Biochemist: The target is the uncharacterized protein Spy1535 from Streptococcus pyogenes serotype M6: MTTEYIGEIVISPRVLEVITGIATTQVEGVHSLHNKKMADSFNKASLGKGVYLQTEEDGSVTADIYVYLQYGVKVPTVSMNIQKTVKSAVYDMAEVPISAVNIHVEGIVAEKTPKPDLKSLFDEDFLDD

The starting nanobody, numbered sequentially along its chain, is: QVQLVESGGGLVQAGGSLRLSCAASGFTTDDIVFAWFRRAPGKEREFVAAILWVGSGTFYTDSVKGRFTISRDHAKNTVSLQMNSLRPEDTAVYYCAAIVVYDETGSRETYWGQGTRVTVSA

Predicted complex (target, then binder):
Amino acid sequence: MTTEYIGEIVISPRVLEVITGIATTQVEGVHSLHNKKMADSFNKASLGKGVYLQTEEDGSVTADIYVYLQYGVKVPTVSMNIQKTVKSAVYDMAEVPISAVNIHVEGIVAEKTPKPDLKSLFDEDFLDD
Amino acid sequence: QVQLVESGGGLVQAGGSLRLSCAASGFTTDDIVFAWFRRAPGKEREFVAAILWVGSGTFYTDSVKGRFTISRDHAKNTVSLQMNSLRPEDTAVYYCAAIVVYDETGSRETYWGQGTRVTVSA
């Protein structure tokens, strides 16, 4: 990633990933984020918590989000709601337009599986999964 | 060492207001998302609001939009939650959290305060 100096505040992509993770978990039908490790990444800043942001060559930002959904939801509906909520949250918090939000549904959880405590989603222990 | 101390909880009647405060110290970076979470009796902890320490933006869960306002004061190292038009379902222990991003190492650490109790009576 190359950062061009222009005299403006640069918000870390890792901070944007935190915002994206929070927004995703607020969407009805989302059970949890799937912590996926990037197989070929040697950049510690990109180690996964289920959300990965990349800046494309044209300057646009894309997001890849890996989720487990609750049983019985309409996957396309929940996925579109995640896309809308994430774009809105990141723009509202950081004024960063996200050009594409790619939703990767890694699984559907059983009807009575409790949602995890959000504290556990943001603790450092997720880096070691 | 990073420390977060909440204050401002209490008993209030429905329709009333409270202002929670979170005093923060010991940070070595400005790449921080501050957030308020709450836990009602018998329920899981849920997100309420977030604010960037450096930047311009906030984010709220839907049930509090228009009623709660998160803010920060760099001079006092505080993050606040102004809670207006309180409802009995807002009764919970409110926790301040700091999600600190260390880009150089790629690590992310979350620090929690002790919590402050808010009780909203009918």

All structures and effects here come from comparing computed models, not from measurement.

In the first trial, is p.Asp103Glu with p.Arg108Ser harmful or helpful?

Structural biologist: Slightly helpful, the prediction suggests, so both CDR3 mutations enter the working design. Asp103 only grazes the target's Ser12 and Arg14, whereas the longer Glu103 hydrogen-bonds to Ser12. Ser108 gives up the arginine's packing on target Val18 and just brushes Lys49. The new bond may outweigh that loss, but neither mutation is tested alone.

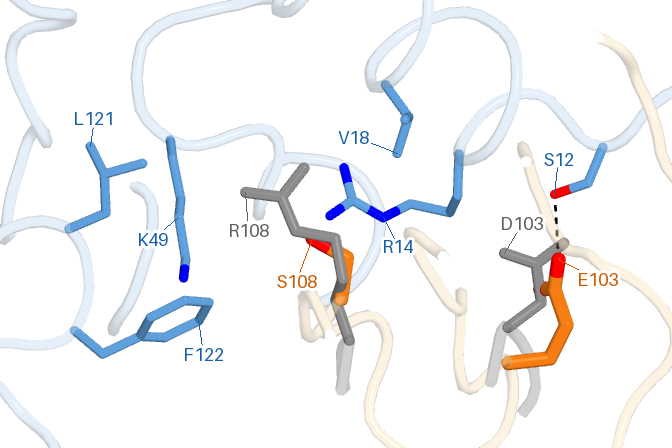
Mutations p.Asp103Glu and p.Arg108Ser near target Ser12, Arg14, Val18 and Lys49, with old side chains gray, new ones orange and target residues blue. Dashes in these pictures mark polar contacts in a single prediction; the text counts only contacts that most of the models share.

Biochemist: Would you keep the p.Leu52Ala variant or drop it?

Structural biologist: Drop it; predicted binding suffers. Leu52, in CDR2, rests against the target's Ile11 and Met93, and alanine reaches only Ile11. The pose shifts, and the binder's Ala50 and Phe59 also lose Met93. This hydrophobic patch probably needs more than a methyl group to cover it.

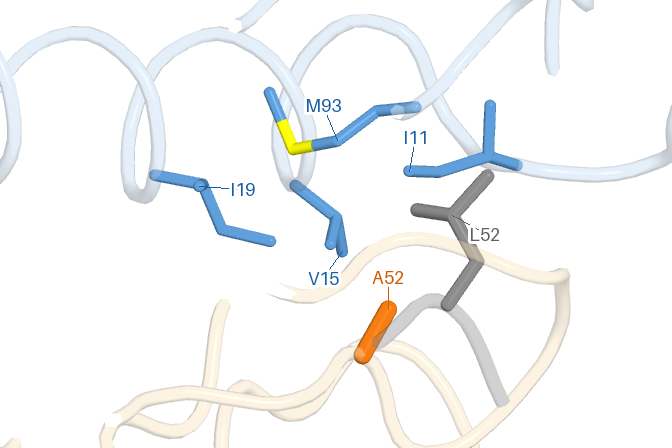
Mutation p.Leu52Ala with target Ile11, Val15, Ile19 and Met93.

Biochemist: Should I expect p.Ser107Glu with p.Thr110Trp to boost binding?

Structural biologist: No, expect no real change. In CDR3, Glu107 loses serine's faint touch on target Arg14. Thr110 skims target Phe122, while Trp110, in a shifted pose, lies against Ile22, Phe42, Asn43 and Leu47 and hydrogen-bonds to the Ala45 backbone. The contacts don't explain why this brings no gain, and the pair is left behind.

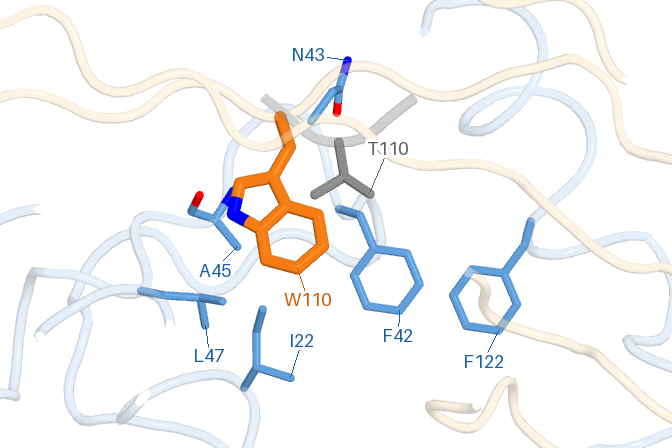
Mutation p.Thr110Trp with target Ile22, Phe42, Asn43, Ala45 and Leu47.

Biochemist: Should p.Val54Ile be avoided?

Structural biologist: Not necessarily; it's predicted to be neutral. Either side chain at this CDR2 position makes only glancing contact with target Ile9, so the extra carbon seems to bury little. The working design keeps valine at this step.

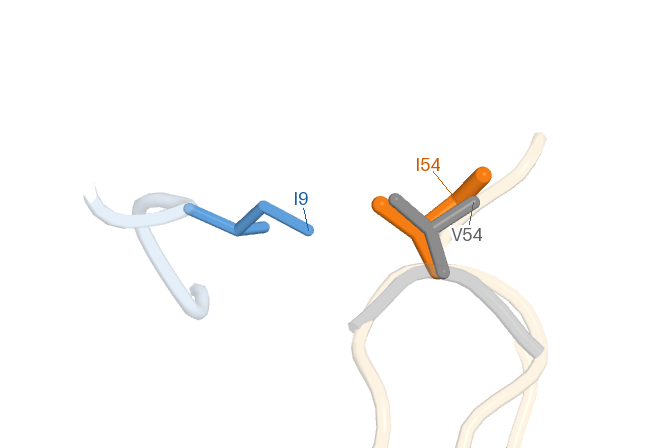
Mutation p.Val54Ile beside target Ile9.

Biochemist: Assess whether p.Val101Glu damages binding to the target.

Structural biologist: It does; predicted binding suffers badly, so valine stays. Val101, in CDR3, sits against the target's Arg14 and Val15, and with glutamate the binder cannot be placed reliably. An acid near arginine might look attractive, but the likely problem is forcing a charge, stripped of its water, into a nonpolar contact.

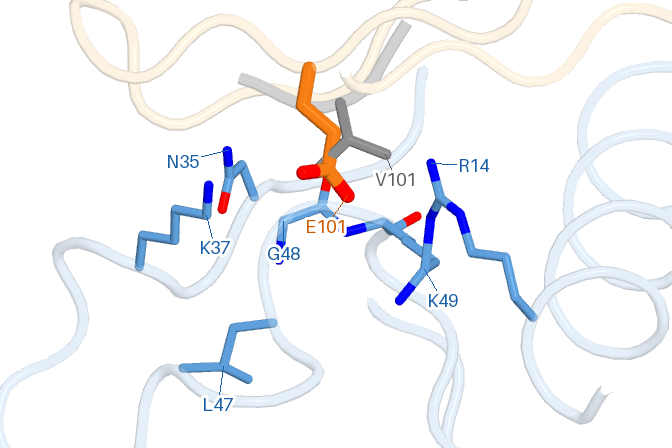
Mutation p.Val101Glu, with the old binder laid onto the new pose, near target Arg14, Asn35, Lys37 and Lys49.

Biochemist: Any binding penalty from p.Asp31Thr?

Structural biologist: None predicted, and no bonus either. Asp31, in CDR1, leans on target Val15, which threonine hardly reaches. That contact appears to matter little, and the working design is unchanged.

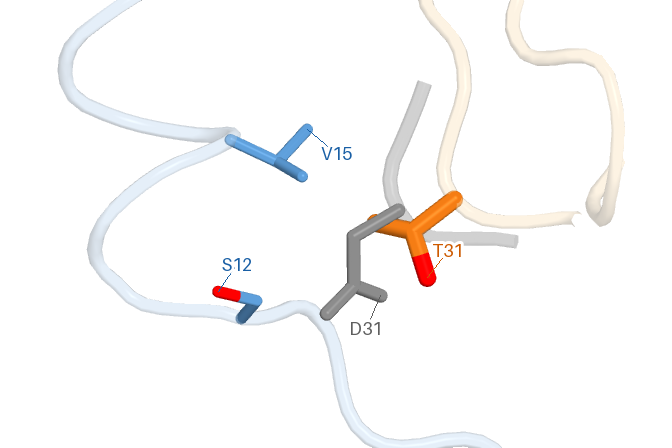
Mutation p.Asp31Thr with target Ser12 and Val15.

Biochemist: Is p.Gly106Ser harmful or helpful?

Structural biologist: Helpful, by the prediction, and it joins the working design. Gly106, in CDR3, lightly touches the target's Arg14, Lys44 and Leu47, and serine is just as light on Arg14, Ser46 and Leu47. However, the pose shifts and the binder's Glu103 settles against Arg14, so the benefit may come indirectly, through how the loop sits.

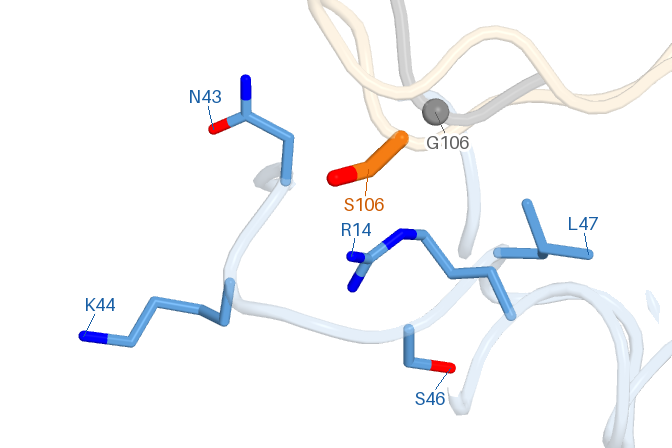
Mutation p.Gly106Ser with target Arg14, Lys44, Ser46 and Leu47.

Biochemist: Would you keep or drop a variant combining p.Val54Ile and p.Thr58Gly?

Structural biologist: Keep it; modelled binding improves, and both are carried forward. Ile54 brushes the target's Ile9 and Ile11, where valine by now has no steady contact, and position 58 stays marginal to target Asp92 and Met93. As the pose shifts, the binder's Leu52 gains target Val15 and Ala94, and its Val33 gains Ile19. Flexible glycine may let CDR2 seat better, but isoleucine's earlier neutral result comes from a different background, so the credit stays with the pair.

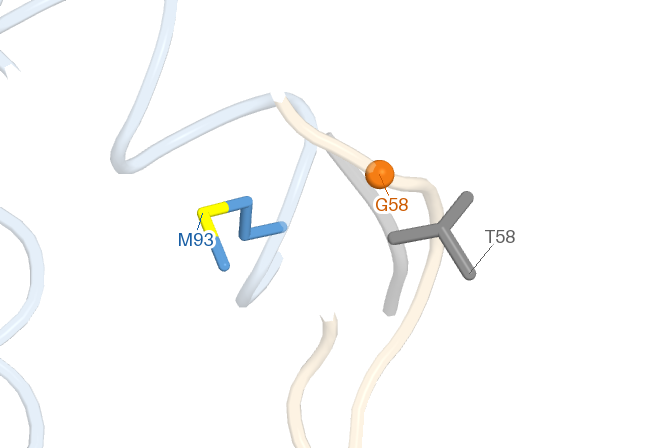
Mutation p.Thr58Gly beside target Met93.

Biochemist: Should I expect a boost from p.Phe59Ser with p.Ser106Tyr?

Structural biologist: No, expect about the same binding, and neither is adopted. Phe59, in CDR2, spans the target's helical residues Ile22, Ala23, Gln26, Thr85, Ala89 and Met93; serine retains only Ala89 and Met93. Ser106, which now hydrogen-bonds to the backbone of target Lys44 and Ala45, becomes a tyrosine lying against those residues and Arg14. One ring's gain could offset the other's loss, though this trial can't separate them.

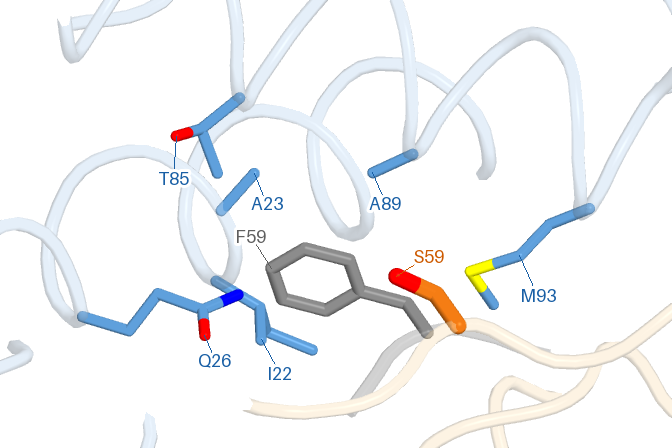
Mutation p.Phe59Ser with target Ile22, Ala23, Gln26, Thr85, Ala89 and Met93.

Biochemist: Should p.Ser106Asp be avoided?

Structural biologist: Not necessarily; it's neutral in the model, though serine stays. Aspartate loses the hydrogen bonds to the target's Lys44 and Ala45 backbone and merely skims that loop. The binder's Glu103 also trades its salt bridge with target Arg14 for packing on Ser12 and Arg14. Those polar links therefore look replaceable.

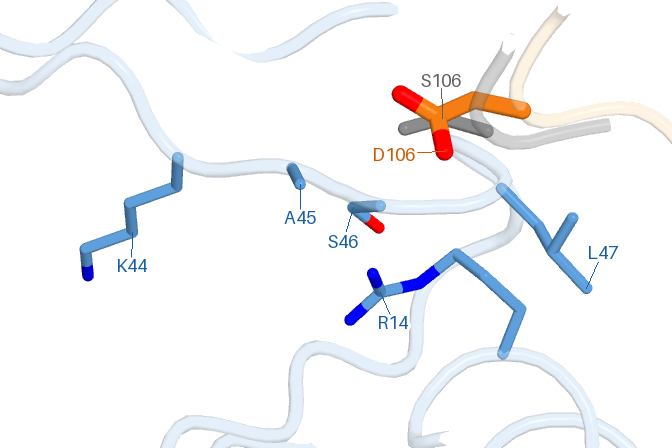
Mutation p.Ser106Asp with target Arg14 and Lys44 through Leu47.

Biochemist: Assess whether p.Leu52Val with p.Gly57Arg damages binding.

Structural biologist: It doesn't; computed binding is stable. Val52 holds the target's Val15, Ile19 and Met93 but lets go of Ile11 and Ala94. Arg57 preserves glycine's backbone hydrogen bond with target Asp92 and adds packing and a salt bridge there. Valine may suffice, or arginine may compensate for it. Neither is carried forward.

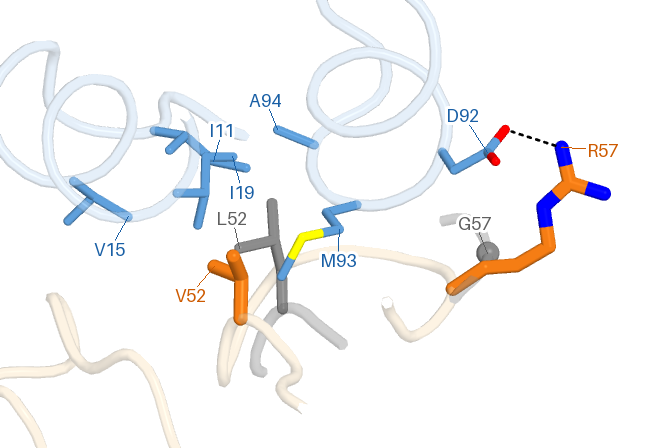
Mutations p.Leu52Val and p.Gly57Arg with target Ile11, Val15, Ile19, Asp92 and Met93.

Biochemist: Any binding penalty from p.Gly57Phe with p.Phe59Leu?

Structural biologist: Yes, a predicted penalty, so both are set aside. Phe57 rests on target Asp92 but lacks the backbone hydrogen bond, and the binder's Ser56 loses its own to Met93. Leu59 keeps the target's Ile22, Ala23 and Met93 while losing Gln26, Thr85 and Ala89. Disrupted backbone pairing, thinner packing or both could be responsible.

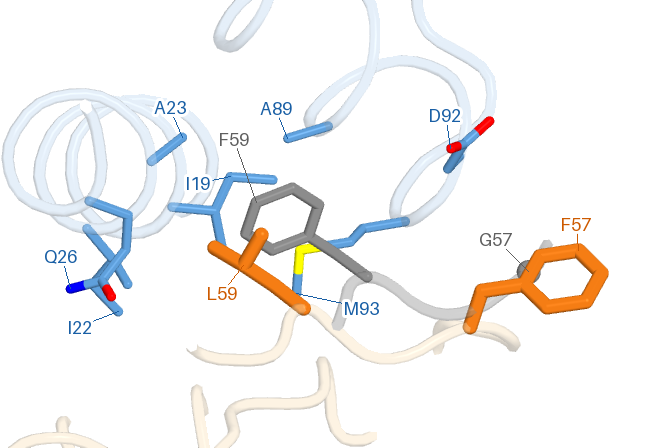
Mutations p.Gly57Phe and p.Phe59Leu with target Ile22, Gln26, Ala89, Asp92 and Met93.

Biochemist: Is p.Ser56Trp harmful or helpful?

Structural biologist: Neither, going by the prediction, so serine remains. Ser56, in CDR2, pairs its backbone with that of target Met93 and hydrogen-bonds to Glu95. Tryptophan keeps both bonds and spreads over the target's Tyr5, Ile9, Ile11, Met93 and Ala94. The added surface brings no evident benefit, suggesting that the backbone matters more here than the side chain.

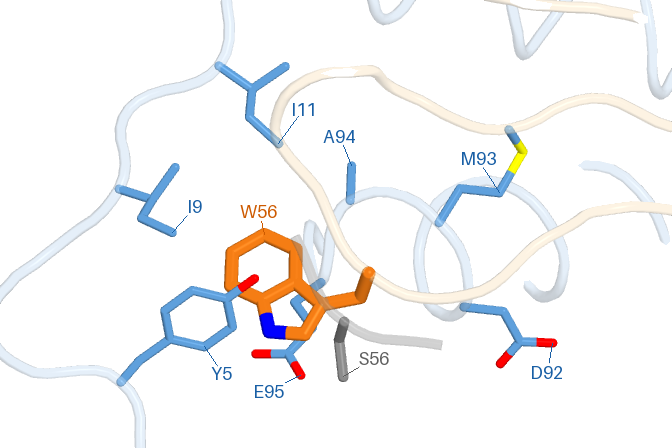
Mutation p.Ser56Trp with target Tyr5, Ile9, Ile11, Met93 and Glu95.

Biochemist: Would you keep or drop the variant with p.Ser56Val and p.Phe59Val?

Structural biologist: Drop it; binding is expected to suffer. Val56 maintains the backbone bond with target Met93 and contacts Met93 through Glu95, but loses the hydrogen bond to Glu95. Val59 reaches only Ala89 and Met93 of the ring's former target patch. Losing the ring is a plausible cause, although Ser59 is tolerated alongside Tyr106, and Val56 may contribute.

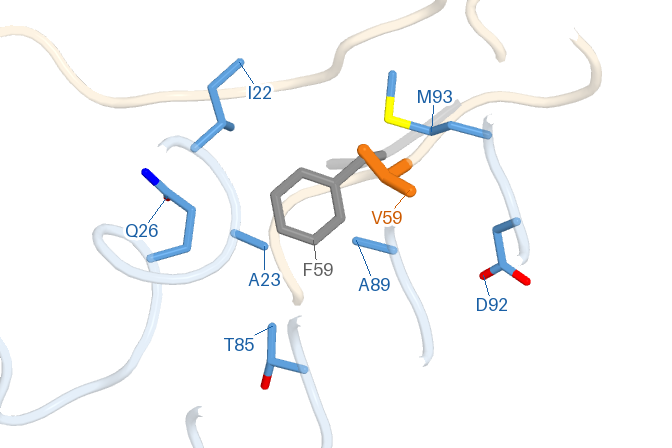
Mutation p.Phe59Val with target Ile22, Gln26, Thr85, Ala89 and Met93.

Biochemist: Should I expect p.Val33Leu with p.Phe59Tyr to boost binding?

Structural biologist: No, expect little difference, and the working design stands. Tyr59 covers the same target residues as phenylalanine, consistent with a flat ring suiting that surface. In CDR1, Leu33 keeps target Ile19 and exchanges Val18 for Ile22 and Met93, apparently an even hydrophobic trade.

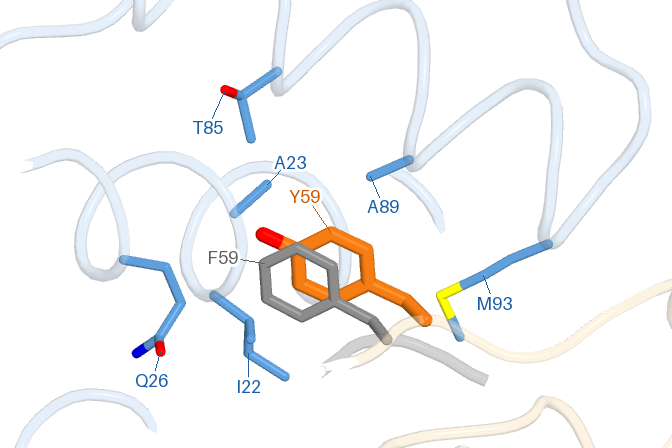
Mutation p.Phe59Tyr with target Ile22, Ala23, Gln26, Thr85, Ala89 and Met93.

Biochemist: Should p.Val33Ile with p.Ser106Gly be avoided?

Structural biologist: Not necessarily; the pair is modelled as neutral, and isn't adopted. Ile33 keeps target Val18 and swaps Ile19 for Val15. Gly106 forfeits the bonds to the target's Lys44 and Ala45 backbone. Since this undoes an earlier gain without a clear cost, serine's advantage may depend on its surroundings, or Ile33 may make up for it.

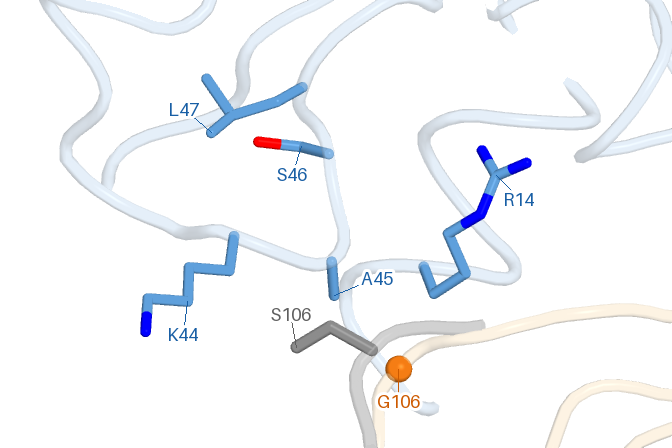
Mutation p.Ser106Gly with target Arg14 and Lys44 through Leu47.

Biochemist: Assess whether p.Glu103Pro damages binding to the target.

Structural biologist: It doesn't; predicted binding holds steady. Glu103 hydrogen-bonds to target Ser12 and forms a salt bridge with Arg14, while proline simply rests against Ser12. Such polar contacts compete with water, which may explain their small net worth. The working design retains glutamate.

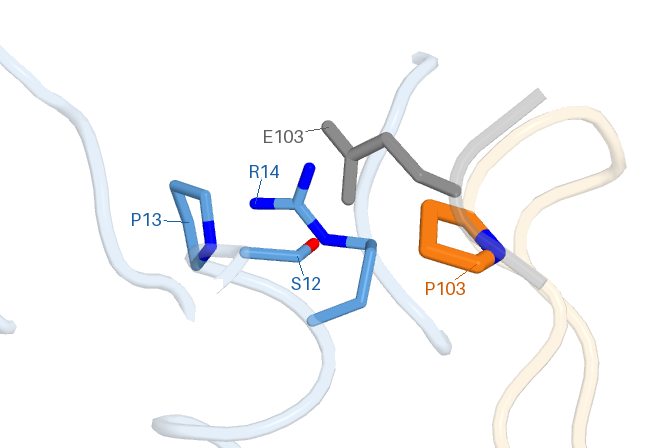
Mutation p.Glu103Pro with target Ser12, Pro13 and Arg14.

Biochemist: Any binding penalty from p.Ser56Gly?

Structural biologist: None in the model, and no bonus, so it isn't taken up. Glycine sheds serine's contacts with target Glu95 but preserves the backbone hydrogen bond with Met93. With both glycine and tryptophan tolerated, the main chain seems to do the work here.

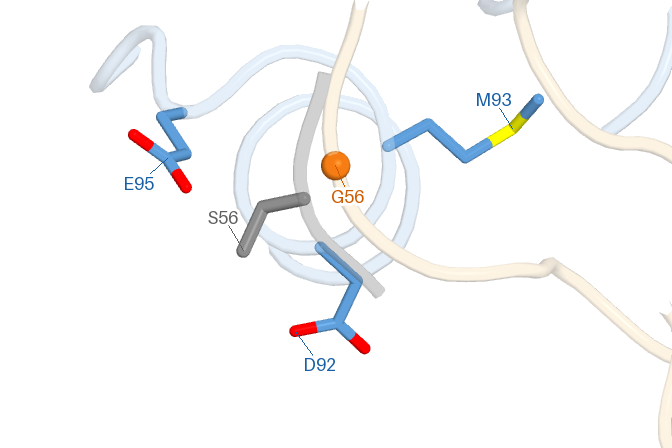
Mutation p.Ser56Gly with target Asp92, Met93 and Glu95.

Biochemist: Is p.Leu52Trp with p.Gly58Ile harmful or helpful?

Structural biologist: Very harmful, according to the prediction, and both are discarded. Leu52 nestles among the target's Ile11, Val15, Ile19, Met93 and Ala94, while Gly58 grazes Asp92 and Met93. The variant has no dependable placement on the target. Tryptophan may overfill the patch, or branched isoleucine may strain the loop; the trial can't say which.

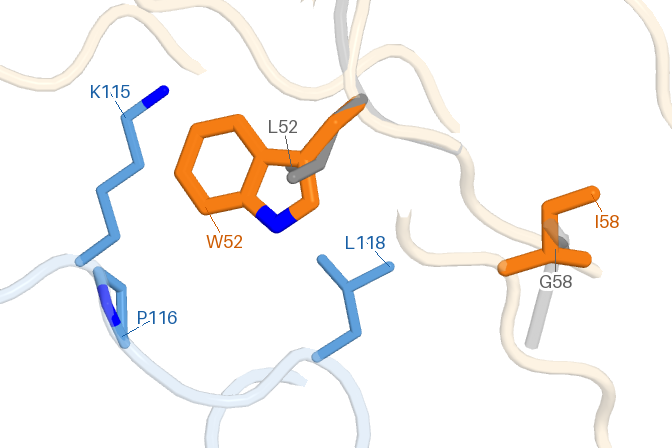
Mutations p.Leu52Trp and p.Gly58Ile, with the old binder laid onto the new pose, near target Lys115, Pro116 and Leu118.

Biochemist: Which design ranks best overall?

Structural biologist: The working design carrying p.Val54Ile, p.Thr58Gly, p.Asp103Glu, p.Gly106Ser and p.Arg108Ser. Its predicted binding is far better than the starting nanobody's, and its interface is modelled with confidence. Its sequence is: QVQLVESGGGLVQAGGSLRLSCAASGFTTDDIVFAWFRRAPGKEREFVAAILWIGSGGFYTDSVKGRFTISRDHAKNTVSLQMNSLRPEDTAVYYCAAIVVYEETSSSETYWGQGTRVTVSA

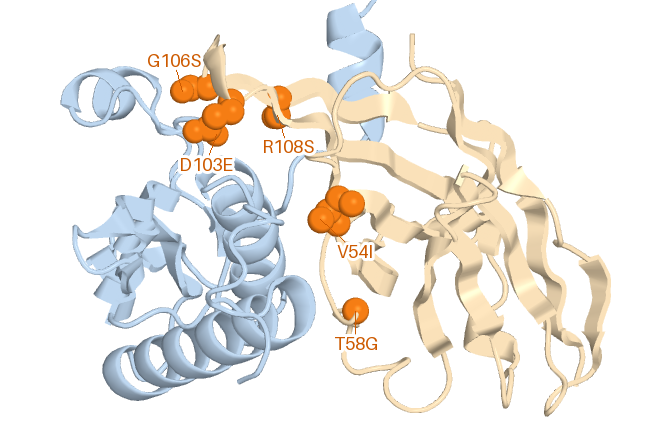
The whole final complex, with the target pale blue, the binder pale orange and side chains that differ from the start as orange spheres.

Biochemist: What does this target want from a binder?

Structural biologist: The predictions favor well-fitted hydrophobic cover for its helices. At binder position 52, that means a medium aliphatic side chain such as leucine, set among target Ile11, Val15, Ile19 and Met93. At 59, a phenylalanine or tyrosine ring covers the most surface, bridging target Ile22 and Met93, though every replacement there comes with a second mutation. The binder's Val101 supplies a compact nonpolar contact with target Arg14 and Val15, while its Val33 and Ile99 cover Val18.

The models also favor keeping the backbone of binder positions 56 and 57 paired with target Met93 and Asp92. In the binder's loops, Ile54 with Gly58, and Ser106, seem to help by adjusting the fit, while positions 31, 56, 103 and 106 accept other side chains.

The predictions argue against glutamate at 101, alanine at 52, tryptophan at 52 combined with isoleucine at 58, and the tested pairs that put leucine or valine at 59. They give no reason to add bulk at 56 or 110 merely to touch more of the target.